# Varying a nanobody against a Rieske protein

The target was a Rieske (2Fe-2S) protein from Actinomycetota.

Target sequence: MTWHDAGAVSQLESEGRVVTRVAGREIGVVRGPDGELHGIRNRCPHHGGPLCFGTVRERLVGNPGRYEPSGRLVLHCPWHGWEFDLASGVCVDEPTMRAAVYAVRIEDGRVFVDA

Starting nanobody: QVQLQESGGGLVQPGGSLRLSCAASGDTSSIHIMGWYRQAPGHQRELVAVKTLFDFTSYTESVKGRFTISRDNARKMVYLQMNSLKPEDTAVYYCNARDIRRYNAGNRAEKYWGQGTQVTVSS

In silico complex, binder last:
Amino acid sequence: MTWHDAGAVSQLESEGRVVTRVAGREIGVVRGPDGELHGIRNRCPHHGGPLCFGTVRERLVGNPGRYEPSGRLVLHCPWHGWEFDLASGVCVDEPTMRAAVYAVRIEDGRVFVDA
Amino acid sequence: QVQLQESGGGLVQPGGSLRLSCAASGDTSSIHIMGWYRQAPGHQRELVAVKTLFDFTSYTESVKGRFTISRDNARKMVYLQMNSLKPEDTAVYYCNARDIRRYNAGNRAEKYWGQGTQVTVSS
Repeated sequence: MTWHDAGAVSQLESEGRVVTRVAGREIGVVRGPDGELHGIRNRCPHHGGPLCFGTVRERLVGNPGRYEPSGRLVLHCPWHGWEFDLASGVCVDEPTMRAAVYAVRIEDGRVFVDA
Repeated sequence: QVQLQESGGGLVQPGGSLRLSCAASGDTSSIHIMGWYRQAPGHQRELVAVKTLFDFTSYTESVKGRFTISRDNARKMVYLQMNSLKPEDTAVYYCNARDIRRYNAGNRAEKYWGQGTQVTVSS
């Protein structure tokens, strides 16, 4: 396991994500609305779609007309709409599907991924 | 390891202003994100505002244009300037800090919370 430079923190924070290539794998770092950074493979386990370019959103709870925030962030795959827990990589509706997740750190204004 | 202490809450009339302060102490060298959450009775704790060491600032929609978060990184302080206060801003406000240098696969940053400070907006 080696730390790989994934880009400037300021750029990641303004754009909301960065994708970098590590040993033939595309790994993204995705920022949530709370500022947390999440390392996740840019490969949807369903059919290989570019997961890190999906939409980050907060799952709502409740009923139509009375939805409230759940505090749970998901990454919505752009190909077939599968949702993955942003922290764990587990697919919400199919828990046997999981996107690979990676450790992330910041040092000297740069983001690193442990791959 | 990190302690957070809020101050500046109180009772204020609608349209008034308050400034919340939060001091971080202990092992603060790796704190990246500081911010404010709030919880009203019967509701879940919600994000109000966050500010990272870098350029990211985020506000929940209901406070945009009225609240301003700022940080003094040398003193490990975060502030929330709250203007044009409304009764729906009534809540306990919590300071939050996160250390993102410890993000592991499948883990989240260590989260630290203050004790909370009451803000009440009423006539």

All structures and binding outcomes here were predicted by computer, not measured.

## CDR1, CDR3 and the target's G35 turn

Under I33F/F56P/K111R, predicted binding was far worse than for the starting nanobody, which remained the current lead. Binder I33 had rested on target G35 and E36, while binder K111 only grazed E36. Binder F56 had covered target E13, R31 and G35 and made a backbone hydrogen bond to E13. The variant could not be placed reliably. Proline may have disturbed the CDR2 backbone, but its effect was not isolated.

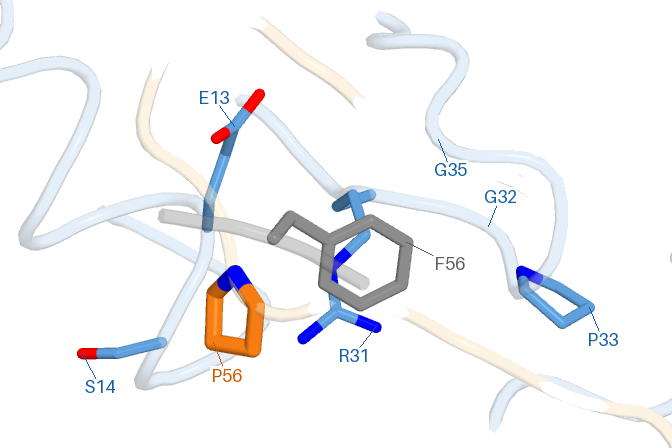
F56P laid onto the earlier pose near target E13, R31 and G35, with the old side chain gray, the new one orange and target residues blue. The close-ups each come from a single predicted structure, whose polar contacts are dashed; the text counts only contacts that most of the models share.

Incorporating R98K/I100G/A105P boosted predicted affinity, and this variant became the current lead. Where alanine had brushed target V101, binder P105 lay against V101, Y102 and A103. Binder K98 still touched target E36 but lacked arginine's salt bridges to D34 and E36, and binder G100 gave up packing on target L37 and I106. Elsewhere, binder F54 reached target E13, binder R102 reached target W3, and binder G106 formed a backbone hydrogen bond with target A87. CDR3 may have settled into a better shape, though no single substitution could take the credit.

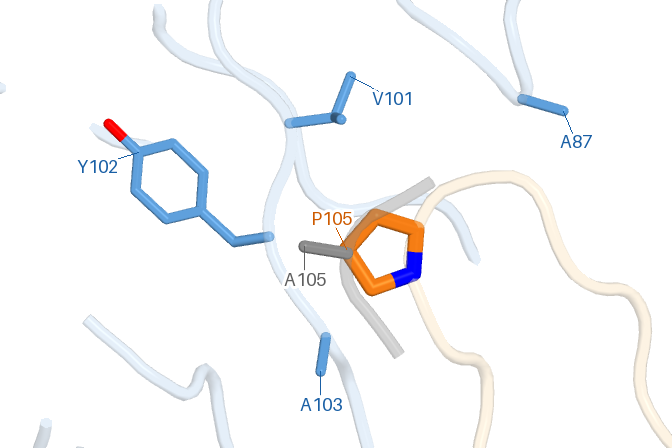
A105P beside target A87, V101, Y102 and A103.

Computed against the current lead, I33K was strongly negative for binding and was dropped. Isoleucine had packed against target G35 and E36, whereas lysine gave no dependable binding arrangement. Despite the acidic surroundings, this position probably needed a compact, nonpolar side chain more than a positive charge.

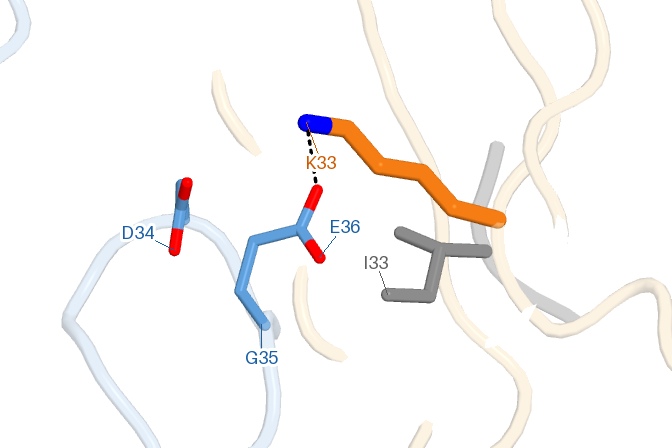
I33K beside target D34, G35 and E36.

G106A amounted to a neutral change in predicted binding, so glycine stayed. Alanine lost the backbone hydrogen bond to target A87 and only skimmed that residue. Binder Y103 also lost its packing on target E36 and L37 and its backbone bond to target V104. The contacts did not explain why these losses cost so little.

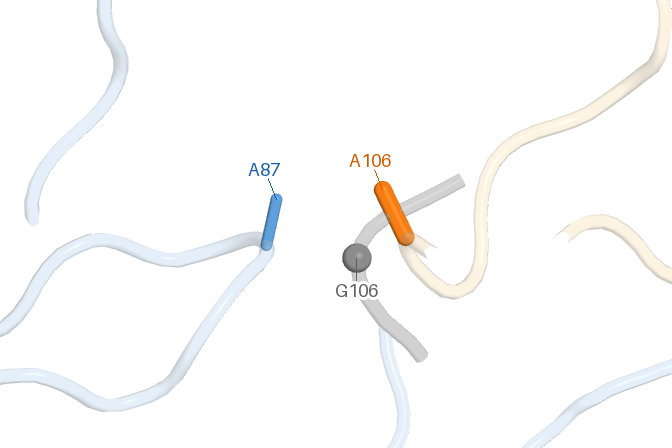
G106A beside target A87.

## The aromatic residues of CDR2 and CDR3

Under F54W/F56V/R102I, modelled binding was worse, and the current lead was retained. Binder W54 kept target V9 and E13, trading G109 for I106. The smaller V56 held target E13 but no longer reached R31 or G35. Binder I102 lost arginine's packing on target W3, and binder H32 lost its hydrogen bond to target E13. Reduced coverage at binder positions 56 and 102 was a plausible cause.

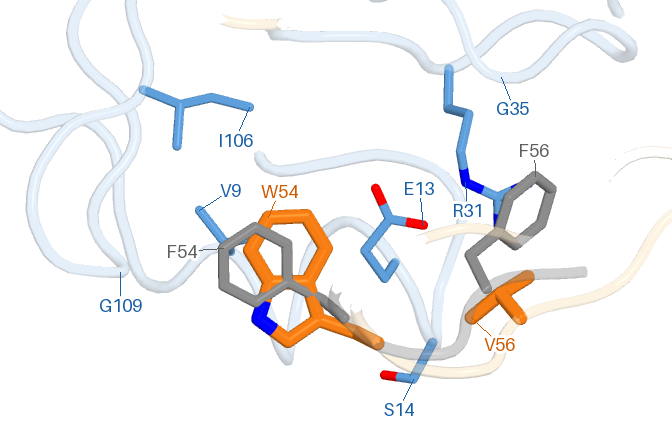
F54W/F56V near target V9, E13, R31, G35 and I106.

Incorporating F54L left predicted affinity about the same, and it was not adopted. Leucine kept target E13 but released V9 and G109, while binder H32 lost its contacts with target E13 and I106. Meanwhile, binder K98 gained a salt bridge to target D34, binder Q44 met target S70, and binder L47 moved from target D34 to P33. Gains and losses may have balanced.

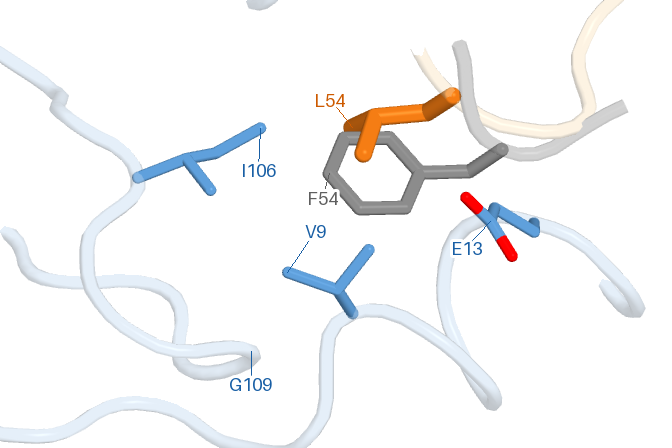
F54L near target V9, E13, I106 and G109.

Compared with the current lead, F54M/K98D/Y103N was strongly negative for computed binding and was discarded. No trustworthy pose emerged. Binder K98 had touched target E36, so aspartate probably put like charges together. Asparagine also removed the ring with which binder Y103 had covered target E36, L37 and V104. Either could have mattered, as could the methionine.

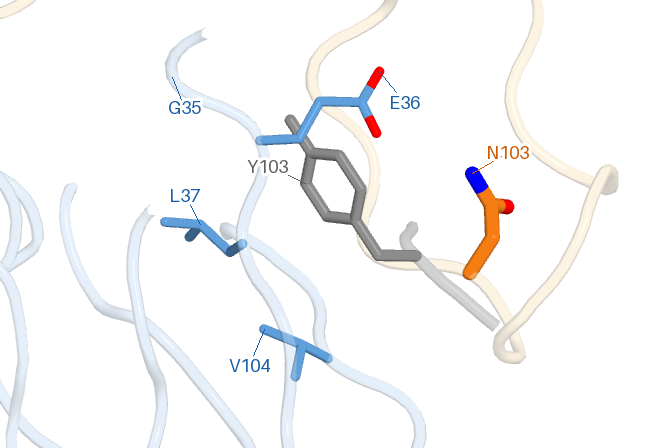
Y103N laid onto the earlier pose near target E36, L37 and V104.

F56W was a predicted improvement and was carried forward. Tryptophan preserved phenylalanine's contacts with target E13, R31 and G35 and extended to P33, while binder H32 gained packing on target L37. The broader ring seemed to cover the target's turn more fully. Glycine and proline in a turn can offer a shallow surface well suited to a flat aromatic group.

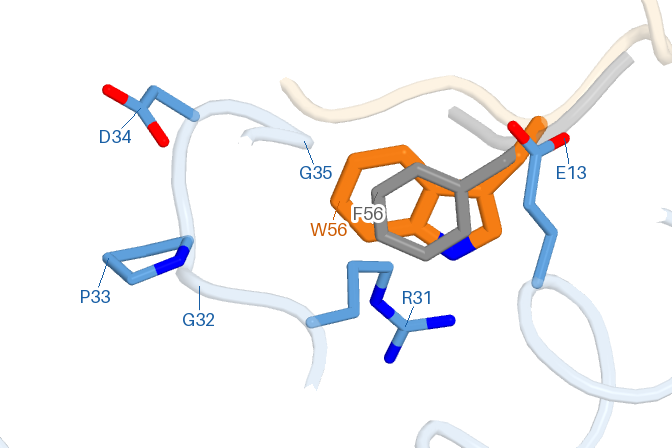
F56W beside target E13, R31, P33 and G35.

Under Y103G, predicted binding was worse, so tyrosine was kept. Glycine maintained the backbone hydrogen bond with target V104 but lost the packing on E36, L37 and V104. Binder H32 also came away from target E13, L37 and I106. New contacts with target P33 and a backbone bond between binder R101 and target I106 did not compensate, suggesting that the ring contributed something backbone pairing could not replace.

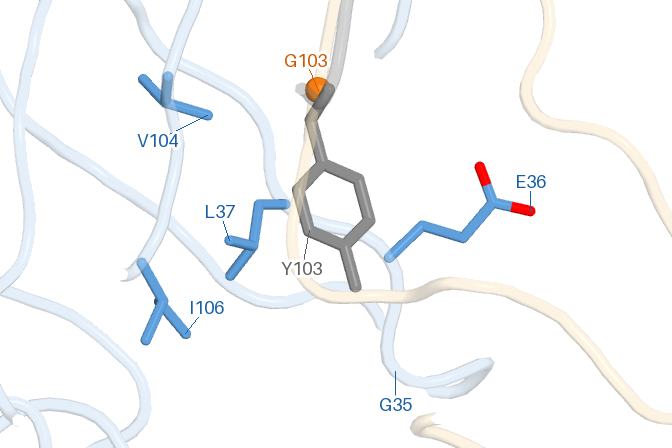
Y103G near target E36, L37, V104 and I106.

## Around target E13, D34 and E36

Incorporating T52V reduced predicted affinity, and threonine stayed. Its hydrogen bond and packing with target E13 disappeared, valine met target R31 instead, and the pose shifted. Binder H32 lost its contacts, although binder K98 gained bonds to target D34 and binder R101 bonded to the backbone of target I106. Valine is close to threonine in size but has a methyl in place of the hydroxyl, so the hydroxyl probably helped position CDR2.

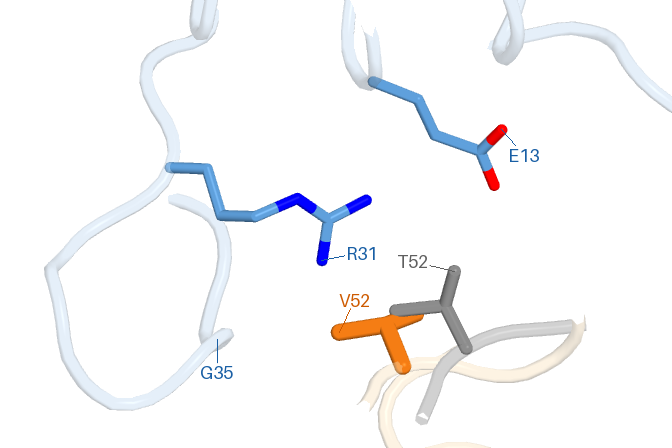
T52V beside target E13, R31 and G35.

Computed against the current lead, H32K/V50R/Y103I was far poorer for binding and was set aside. Binder H32 had hydrogen-bonded to target E13 and packed on L37 and I106, binder V50 had sat against target D34, and binder Y103 had covered target E36, L37 and V104. The variant had no reliable placement. Long, charged side chains may have crowded the interface, but that could not be separated from the loss of the ring.

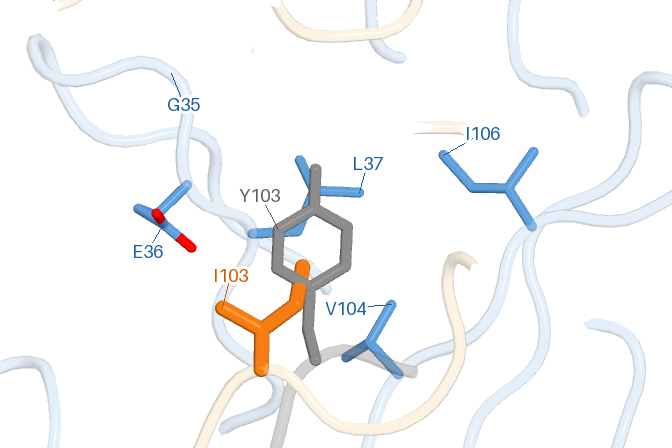
Y103I near target E36, L37, V104 and I106.

Y103F/R108G was an improvement in modelled binding and became the current lead. Binder F103 kept tyrosine's contacts and added target I106, consistent with a nonpolar patch that had little use for a hydroxyl. Binder G108 surrendered arginine's salt bridge to target E36 and its packing on E36 and H38. However, binder K98 now formed salt bridges with target D34 and E36, and the backbone of binder A109 bonded to E36, perhaps because glycine let the loop rearrange. Binder H32 lost target E13 and L37, so those contacts appeared dispensable. The gain belonged to the two substitutions together.

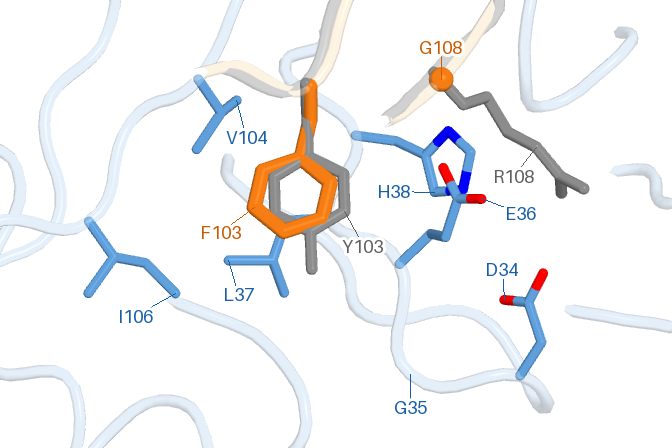
Y103F/R108G near target D34, E36, L37, H38, V104 and I106.

Under G108L, predicted binding was far worse, and glycine was retained. Glycine had only grazed target E36, and leucine found no consistent partner. The losses appeared elsewhere: binder K98 lost its salt bridge to target E36, and binder F103 lost target I106. Leucine possibly restricted the loop without offering the charge pairing that arginine once had. A residue with little direct contact can still influence its neighbours.

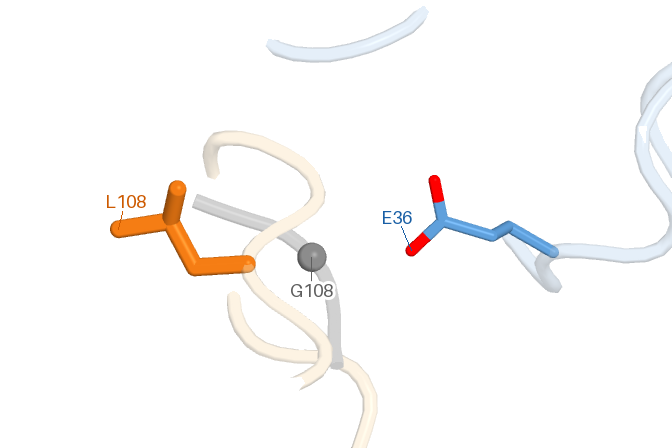
G108L beside target E36.

## The target's V9 helix and V104 strand

Incorporating F54L into this newer lead did not appreciably alter predicted affinity, and phenylalanine again stayed. Both side chains lay against target V9 and E13. Together with the earlier leucine variant, this suggested that the position did not require an aromatic ring.

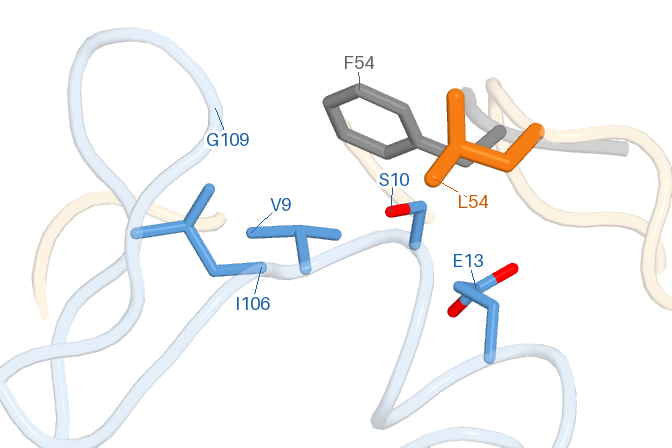
F54L beside target V9, S10 and E13.

Relative to the current lead, R101I/A109L was strongly negative for computed binding and was not kept. Binder R101 had only brushed target V104 and R105, and binder A109 had bonded to target E36 through its backbone. The variant could not be positioned with confidence. Those modest contacts did not explain so large a drop, though a change in CDR3 shape was possible.

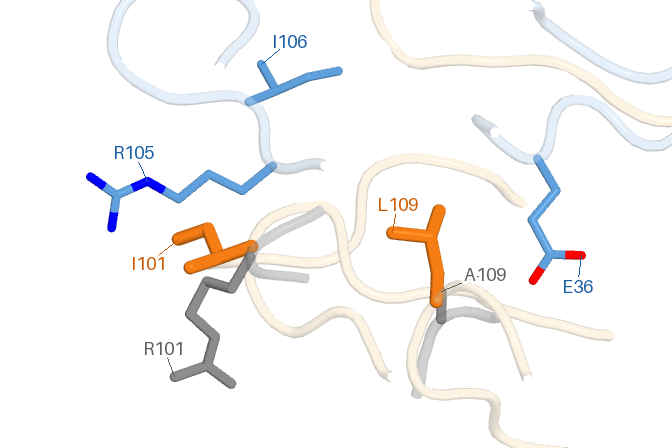
R101I/A109L near target E36, R105 and I106.

F103I/G108R was a large predicted setback, leaving the current lead in place. Binder I103 kept its backbone bond and packing with target V104 but no longer reached E36, L37 or I106. The restored arginine did not recover its old salt bridge or any stable contact. Binder K98 lost its bridge to target D34 and binder A109 its bond to target E36, although binder N107 now touched E36. Losing the ring and losing the glycine may both have contributed.

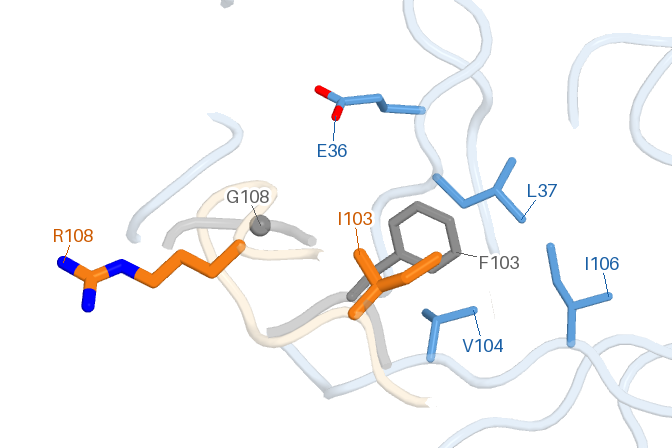
F103I/G108R near target E36, L37, V104 and I106.

Under F54Y/R102E/F103Y, modelled binding was far worse, and the variant was rejected. Binder Y54 kept target V9 and E13, while binder Y103 lost only target I106. Binder E102 still lay against target W3 but lacked arginine's salt bridge to target D114. Placing an acid near that aspartate was a likely penalty, although the charge reversal was not tested alone.

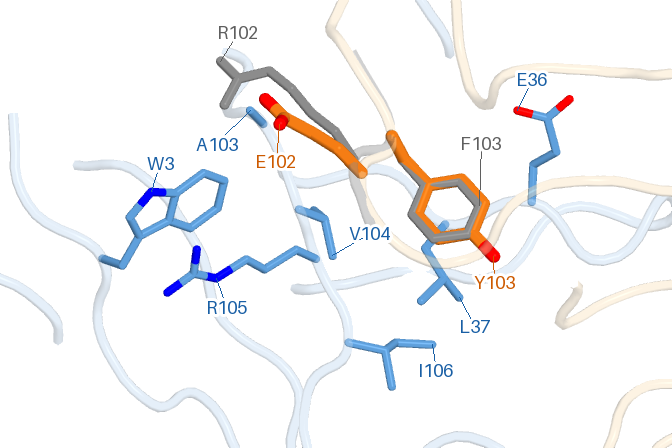
R102E/F103Y near target W3, E36, L37, V104 and I106.

Incorporating F54I/S58A/F103P sharply reduced predicted affinity, so the current lead stood. No credible pose was found. Alanine removed the hydroxyl of binder S58, which had bonded to the backbone of target P33. Proline removed the aromatic ring of binder F103 and, lacking an amide hydrogen, may have broken its backbone pairing with target V104. The effect of isoleucine, where binder F54 had met target V9 and E13, remained unknown.

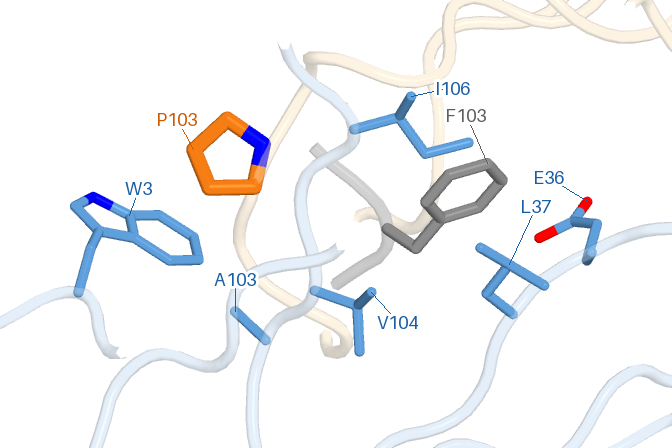
F103P laid onto the earlier pose near target E36, L37, V104 and I106.

## The interface as a whole

The best design carried F56W/R98K/I100G/Y103F/A105P/R108G. It was predicted to bind far better than the starting nanobody, with a confidently modelled interface.

Final nanobody: QVQLQESGGGLVQPGGSLRLSCAASGDTSSIHIMGWYRQAPGHQRELVAVKTLFDWTSYTESVKGRFTISRDNARKMVYLQMNSLKPEDTAVYYCNAKDGRRFNPGNGAEKYWGQGTQVTVSS

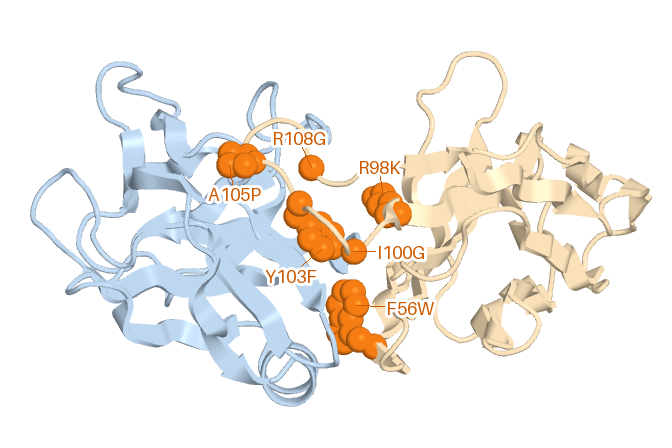
The whole final complex, with the target pale blue, the binder pale orange and side chains that differ from the start as orange spheres.

The predictions favored a binder that combined broad packing with backbone pairing. In CDR2, that meant a large aromatic, W56, over target R31, P33 and G35, and a small hydroxyl side chain, T52, facing target E13. Binder position 54 accepted phenylalanine or leucine. In CDR3, it meant an aromatic at position 103 over target E36, L37, V104 and I106, accompanied by binder P105 against target V101 to A103. Binder G100, F103 and G106 paired with the backbone of target I106, V104 and A87, respectively.

The favored design also met the target's acids with well-placed positive charges: binder K98 at target D34 and E36, binder K111 at target E36, and binder R102 at target D114. Charge alone seemed insufficient, since lysine fared far worse than the compact, nonpolar isoleucine at binder position 33.

The predictions also argued against removing the binder's hydroxyl at 52, stripping its ring at 103, or replacing its glycine at 108 with leucine. Less certainly, because the evidence came from combined substitutions, they disfavored acids at binder positions 98 and 102, proline at 56 and 103, and bulky nonpolar residues at 101 and 109.